# Side-chain requirements of a minibinder against triosephosphate isomerase

The target was triosephosphate isomerase from Synergistota, the glycolytic enzyme that interconverts dihydroxyacetone phosphate and glyceraldehyde 3-phosphate. The site was a largely helical surface formed by stretches near the two ends of its chain, and a 75-residue minibinder faced it with two helices.

Target sequence: MKRGKFIAGNWKMNKGTAESLAFLGDLAALLEEVKGFDSLVPDPVDLVLFPQAINLQSMEEYLKKNKINIKLGIQNIHWSLSGAFTGENSIVGALEAGASFALVGHSERRHLFAEDDELVAKKFCSCLENGLEPVLCVGETEIQRNNGSTEKVIEGQVKAVFARLKEDSVKKERIFIAYEPVWAIGTGLNATAGDAQQCCRFIRTLLSELGGPGLAARSIVAYGGSVKKSNSKGYLDQEDVDGLLVGGASLDPREFYGIILSAFQRVKDSRVQSK

Starting binder: MSRFRLTFEVERNDDDDDDDNLFVLAQLHELFQFLLDQTDDEKAAEKILEKFKRAVKLFLGDEADKYTLRMSVSR

Folding the sequences together gives this model.
């Protein structure tokens, strides 16, 4: 089953405009020397960056002018299309600034800004209805993991969104979910590749139960721990890990390039024999 | 058809513990060998070698001086 790869960088609250454009220039130069490899792999690779919202428009203009195939996303989005929400960004504004994706339910928003499952579901559904691709972030805390509650927590987070989704959206859309165990974000700690596979497979099984096998097959499930160039291939080799949501390592164009190269690599011969 | 082989010899001159760059260089080697496997044209193989050399040098940047690098293509 071929559903593509999703390699995304979440810059969080880092980089001003000049630094953002310099990053794009550096990464584009590196990618130019491996241009065309995406046509030789069986799966397309989506490259996405989530900069600070204030940099979206200048980065989009730079990408278009220089014909660089990188998509942009917004780190936070409001569920209403307009209104008296001082400081928030609308879906319409994000789309006009060049965003194609939005992070929804990122652990930092859940824990530092009190976003609960109801708010996350509002954001997710509004994004789908208005043409912005939401990336649902799910994951357990260290306490929840130690108590054996990982799957129950993830199930609750995903079901809260599905309770609000319209059936027509489920039948026609693909869903982006990032599994980000809270204890691994920004800490240097990671789930093992096997643990990531187990959780991502559970998420895909849940998608099949909630939206049918077609939804599960076309949806993208990514891992978002402390990924770096040296460990990224191990995660991407897993059958149910379709991508990476990268934090600090995405701020360095050479580091992010190494992670991208892992998405271009072919799976070794053992899989070829089974097909 | 004749297969081309990309020979890549790399050694870090001043640090035995830094293998993160060597990991990426190995990825590049594997990817460019895959490209070579798709061609039997000697001119195309030489262009692939030149792109490989540029990719390696661009990735290493200022750190290139810390490495001894040998890159060639043969049948």
């Amino acid at each position: 089953m071929k559903r593509g790869k999703f390699i995304a960088g979440n810059w969080k609250m880092n980089k001003g405009t000049a630094e953002s454009l310099a990053f794009l220039g550096d990464l584009a130069a590196l990618l130019e020397e491996v241009k065309g490899f995406d046509s030789l792999v069986p799966d397309p690779v989506d490259l996405v960056l989530f900069p600070q919202a204030i940099n979206l428009q200048s980065m989009e203009e730079y990408l278009k002018k220089n014909k660089i195939n990188i998509k942009l996303g917004i780190q936070n989005i409001h569920w209403s299309l307009s209104g008296a929400f001082t400081g928030e960004n609308s879906i319409v504004g994000a789309l006009e600034a060049g965003a194609s994706f939005a992070l929804v339910g990122h652990s930092e928003r859940r824990h530092l800004f009190a976003e609960d499952d109801e708010l996350v579901a509002k954001k997710f559904c509004s994004c789908l209805e208005n043409g912005l691709e939401p990336v649902l972030c799910v994951g357990e805390t260290e306490i929840q993991r130690n108590n054996g509650s990982t799957e129950k927590v993830i199930e609750g987070q995903v079901k809260a969104v599905f309770a609000r989704l319209k059936e027509d959206s489920v039948k026609k859309e693909r869903i982006f979910i990032a599994y980000e165990p809270v204890w691994a974000i920004g800490t240097g700690l990671n789930a093992t590749a096997g643990d990531a596979q187990q959780c991502c497979r559970f998420i895909r099984t849940l998608l099949s139960e909630l939206g049918g096998p077609g939804l599960a097959a076309r949806s993208i499930v990514a891992y978002g721990g402390s990924v770096k160039k040296s460990n990224s291939k191990g995660y991407l080799d897993q059958e149910d890990v379709d991508g990476l949501l990268v934090g600090g390592a995405s701020l360095d164009p050479r580091e992010f390039y190494g992670i991208i190269l892992s998405a271009f690599q072919r799976v070794k011969d053992s899989r070829v024999q089974s097909k | 058809m004749s297969r081309f082989r990309l020979t890549f010899e790399v050694e870090r001159n001043d640090d035995d513990d830094d293998d993160d760059n060597l990991f990426v260089l190995a990825q590049l080697h594997e990817l460019f060998q895959f490209l070579l496997d798709q061609t039997d044209d000697e001119k195309a193989a030489e262009k692939i070698l030149e792109k490989f050399k540029r990719a390696v040098k661009l990735f290493l940047g200022d750190e290139a001086d810390k490495y001894t690098l040998r890159m060639s293509v043969s049948r």

All structures and effects described here were computed, by predicting each complex and evaluating its interface, and none was measured. Each mutant was made from and compared with the incumbent, the best design up to that point.

## The early turns of helix 1

In the starting binder, V24 on helix 1 rested against the target's K229 and G258, and V24F replaced it with an aromatic ring. The change was expected to hurt severely. The mutant could not be placed reliably on the target, so its contacts were unknown, but the space beside G258 was probably too shallow for phenylalanine.

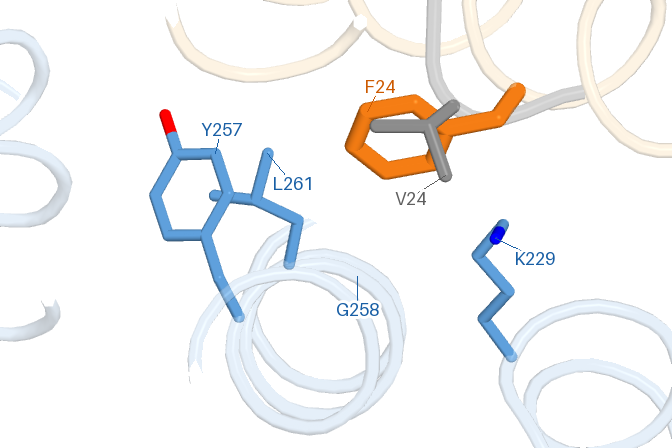
The V24F change, with the old side chain in gray, the new one in orange and target residues K229, Y257, G258 and L261 in blue. Throughout, dashed lines are the polar contacts of just the one model drawn; the text follows the consensus of the predictions, so the two can differ.

V24D put a carboxylate in place of the same valine, next to target K229 and G258. This too was expected to hurt badly, and again no dependable arrangement emerged. Aspartate is close to valine in size, which suggested that burying a charge cost more than the nearby lysine could repay. Valine was retained.

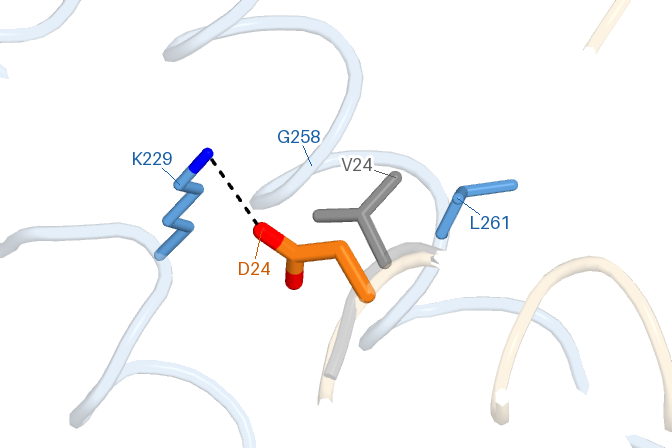
V24D beside target residues K229, G258 and L261.

## Charged and aromatic contacts across both helices

On helix 2, R54 lay against the target's E33 and formed a salt bridge with it. R54M, which substituted a long neutral side chain, was expected to hurt and was set aside. Methionine still touched E33 but could not pair with its charge, the likeliest cause, although contacts elsewhere also lapsed, including those from binder E30 to target K268 and binder L35 to target L40.

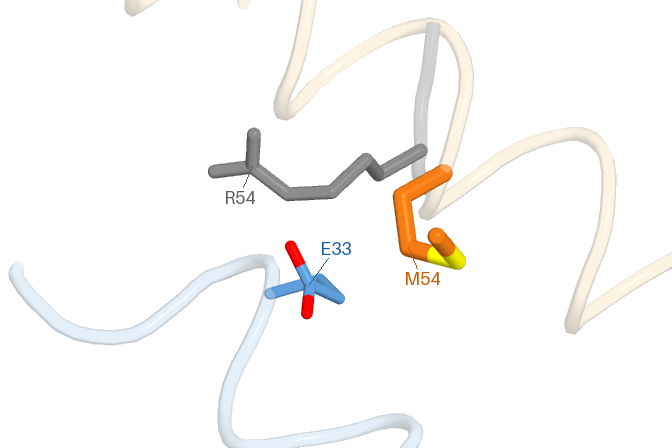
R54M opposite the target's E33.

E30A truncated a helix 1 glutamate that hydrogen-bonded to target Q265 and formed a salt bridge with K268. Little difference was expected, and the incumbent stood. Alanine only grazed Q265, and binder Q27 lost its own hydrogen bond to that residue. These polar contacts apparently contributed little, perhaps because water could replace them.

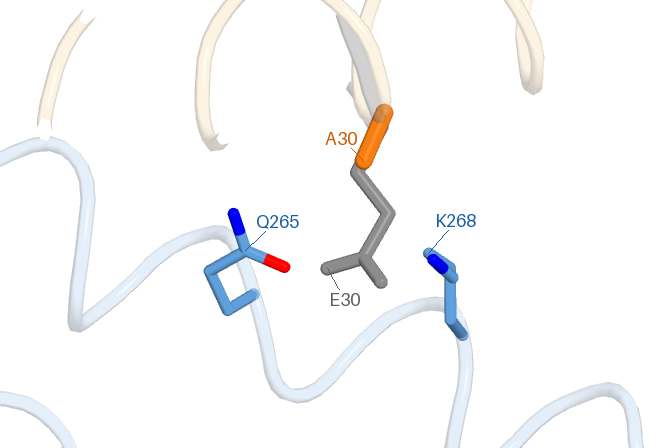
E30A with target residues Q265 and K268.

The R54Y mutant exchanged the arginine paired with target E33 for tyrosine. The change was expected to hurt, so arginine remained. The ring lay against E33 without a salt bridge, while target Q265 lost contacts with binder Q27 and L31. As with methionine, packing seemed a poor substitute for positive charge.

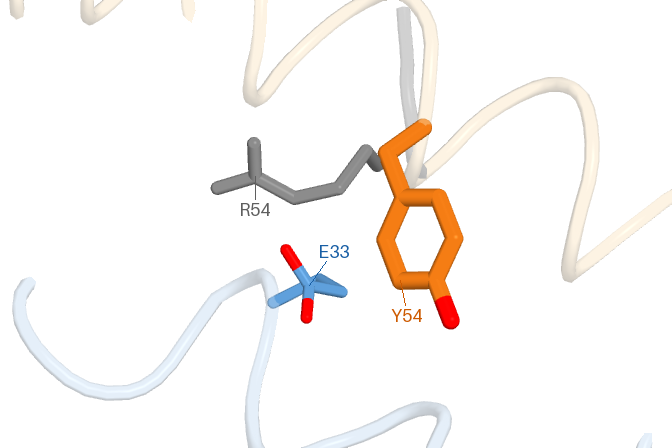
R54Y next to the target's E33.

Further along helix 2, F59 nestled against target R254 and Y257 and made a backbone hydrogen bond to R254. Converting it to aspartate, F59D, was expected to hurt greatly, and the mutant was dropped. No trustworthy model of the complex was obtained. A short, charged side chain presumably could not replace the ring's broad nonpolar surface, even with an arginine nearby.

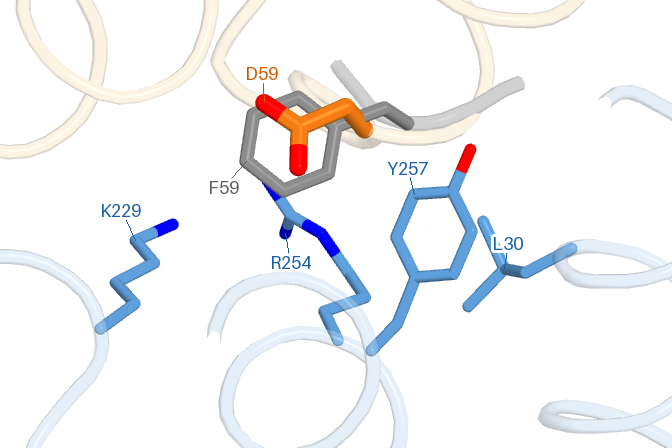
F59D among target residues L30, K229, R254 and Y257.

R54K made lysine the partner of target E33 in place of arginine. The expected effect was neutral, and the starting design remained the incumbent. Lysine preserved both the packing and the salt bridge. Binder E30 and L35 lost the same contacts as in R54M, here without penalty, which strengthened the inference that charge was what mattered at position 54.

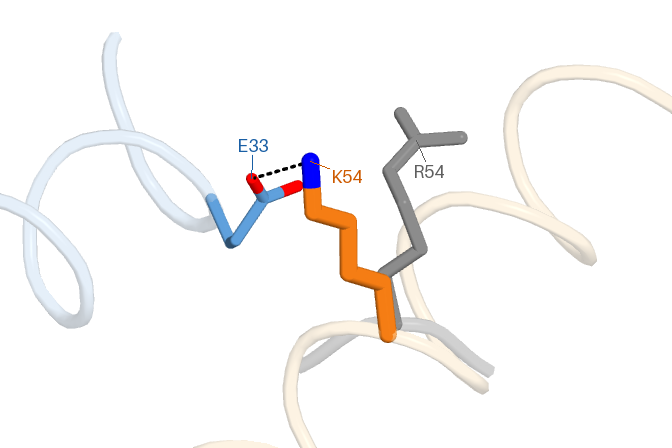
R54K facing the target's E33.

## The rim of the interface

Late in helix 1, F34 leaned on target L40 and R266, and F34D replaced it with aspartate. This change was expected to help, and the mutant became the incumbent. D34 made only glancing contact with either residue, and binder L60 lost a backbone hydrogen bond to target R254, so the contacts did not explain the gain. An acid may simply have suited the surroundings of the positively charged R266 better than a ring did.

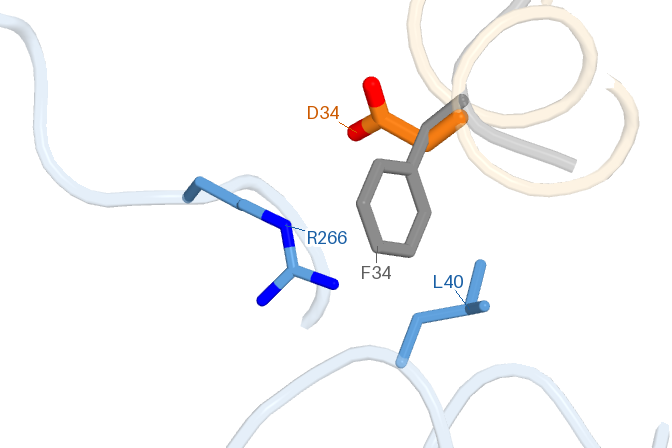
F34D with target residues L40 and R266.

K51R altered a helix 2 lysine that rested on target E33. Arginine was expected to help and was carried forward alongside D34. It hydrogen-bonded to the target backbone at E33 and K35, while binder Q27 and E30 gained packing against target G258 and Q265, respectively. The longer reach and multiple donors of arginine plausibly allowed bonds that lysine had not made.

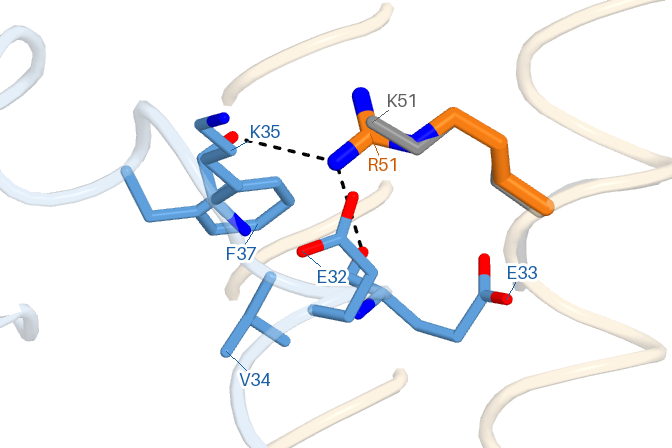
K51R beside target residues E32, E33, V34, K35 and F37.

## The hydrophobic centre

In the middle of helix 1, L31 sat among target F37, L261, F264 and Q265. With L31K came a charged side chain, which was expected to hurt and was not kept. Lysine reached the backbone of F264 with a hydrogen bond but lost L261, and contacts rearranged around the start of the helix. This mostly nonpolar patch probably favoured a branched hydrocarbon over an amine.

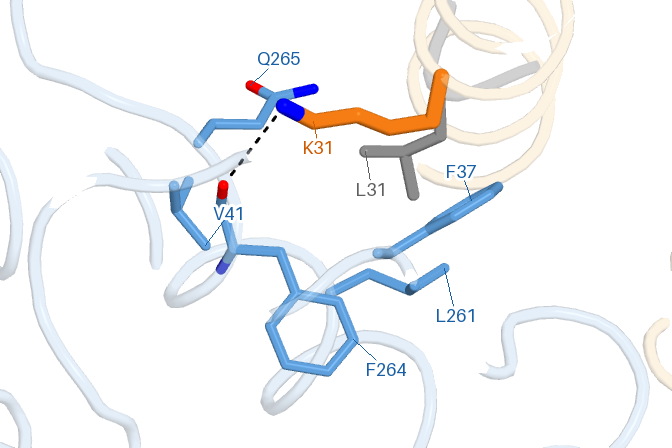
L31K among target residues F37, V41, L261, F264 and Q265.

In the incumbent, F59 touched target L30, R254 and Y257 and retained its backbone hydrogen bond to R254. F59M was expected to hurt, leaving phenylalanine in place. Methionine held on to Y257 alone. Together with the aspartate mutant, this suggested that the position needed the breadth of a ring as well as hydrophobicity.

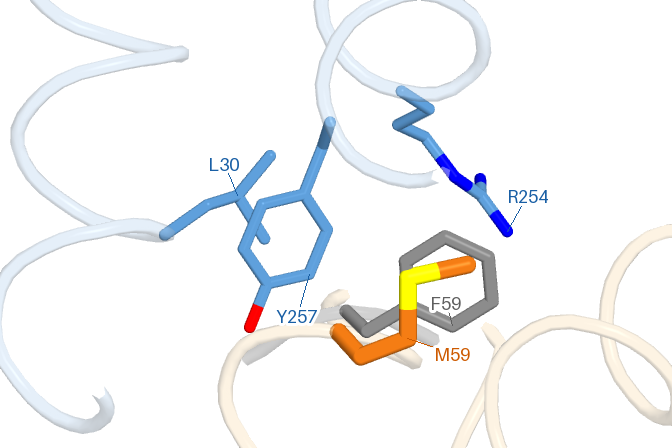
F59M with target residues L30, R254 and Y257.

F32S placed a small polar residue on helix 1 where phenylalanine had contacted target V34 and F37. The change was expected to help, and it joined D34 and R51 in the incumbent. Serine scarcely reached F37, but binder L28 now packed against that residue, and binder L31 and D34 against target L40. Binder R51 gave up its hydrogen bonds to the target backbone, and A55 its contact with target E33. Removing the ring may have let helix 1 settle more closely onto the target.

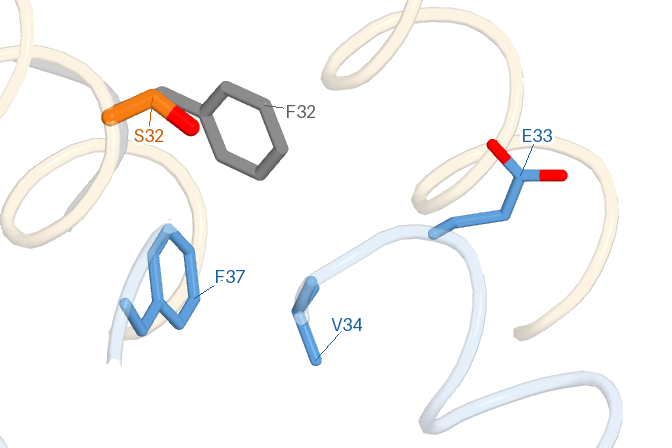
F32S near target residues E33, V34 and F37.

## The polar flank

Binder R51 now lay against target E33 and formed a salt bridge with it. Its replacement by histidine, R51H, was expected neither to help nor to hurt, and arginine stayed. Histidine hydrogen-bonded to E33, so in this background a polar bond seemed to serve about as well as an ion pair.

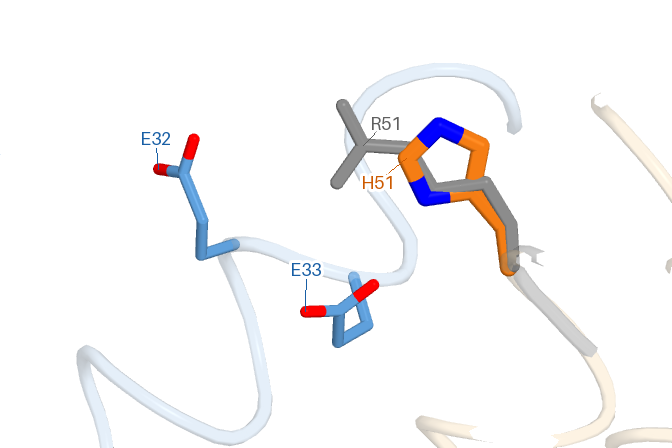
R51H beside target residues E32 and E33.

Q38R changed a glutamine at the end of helix 1 that hydrogen-bonded to both the backbone and the side chain of target S39. No appreciable effect was expected, and the incumbent was kept. Arginine retained the backbone bond and traded the other for packing against target L40, apparently an even exchange.

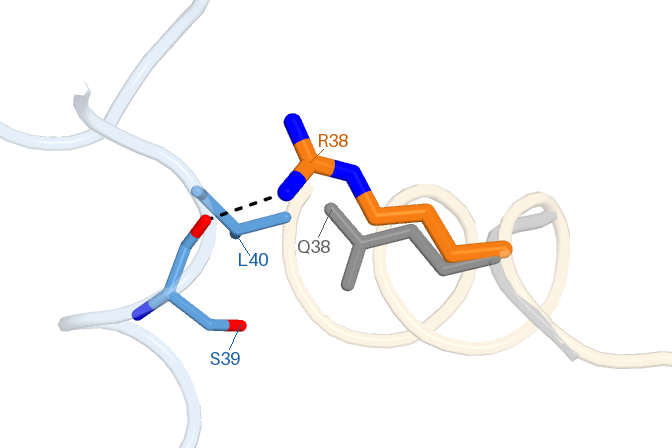
Q38R with target residues S39 and L40.

## The interface as a whole

The best design carried F34D, K51R and F32S, and its predicted interface was confidently modelled and far better than that of the starting binder.

Final binder: MSRFRLTFEVERNDDDDDDDNLFVLAQLHELSQDLLDQTDDEKAAEKILERFKRAVKLFLGDEADKYTLRMSVSR

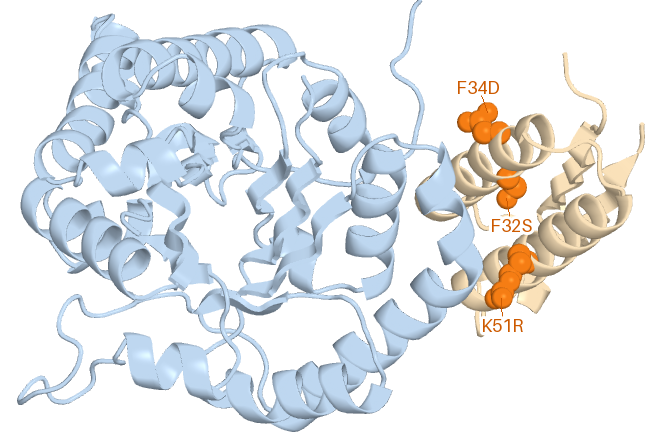
The final complex, with the target in pale blue, the binder in pale orange and the side chains changed by F32S, F34D and K51R as orange spheres.

The predictions favoured a nonpolar core of closely fitted binder residues: a small valine at 24 against target K229 and Y257, leucine at 31 among F37, L40, L261 and F264, and an aromatic ring at 59 against L30, R254 and Y257. Around that core they favoured a positive charge at 54, from either arginine or lysine, and a hydrogen-bonding residue such as arginine or histidine at 51, both facing target E33. Smaller polar residues were preferred to phenylalanine at two positions, serine at 32 and aspartate at 34, the latter forming a salt bridge with target R266 in the final model. Binder positions 30 and 38 tolerated the changes tried. The features to avoid, by these predictions, were charge at 24, 31 or 59, bulk at 24, loss of the ring at 59 and a neutral side chain at 54.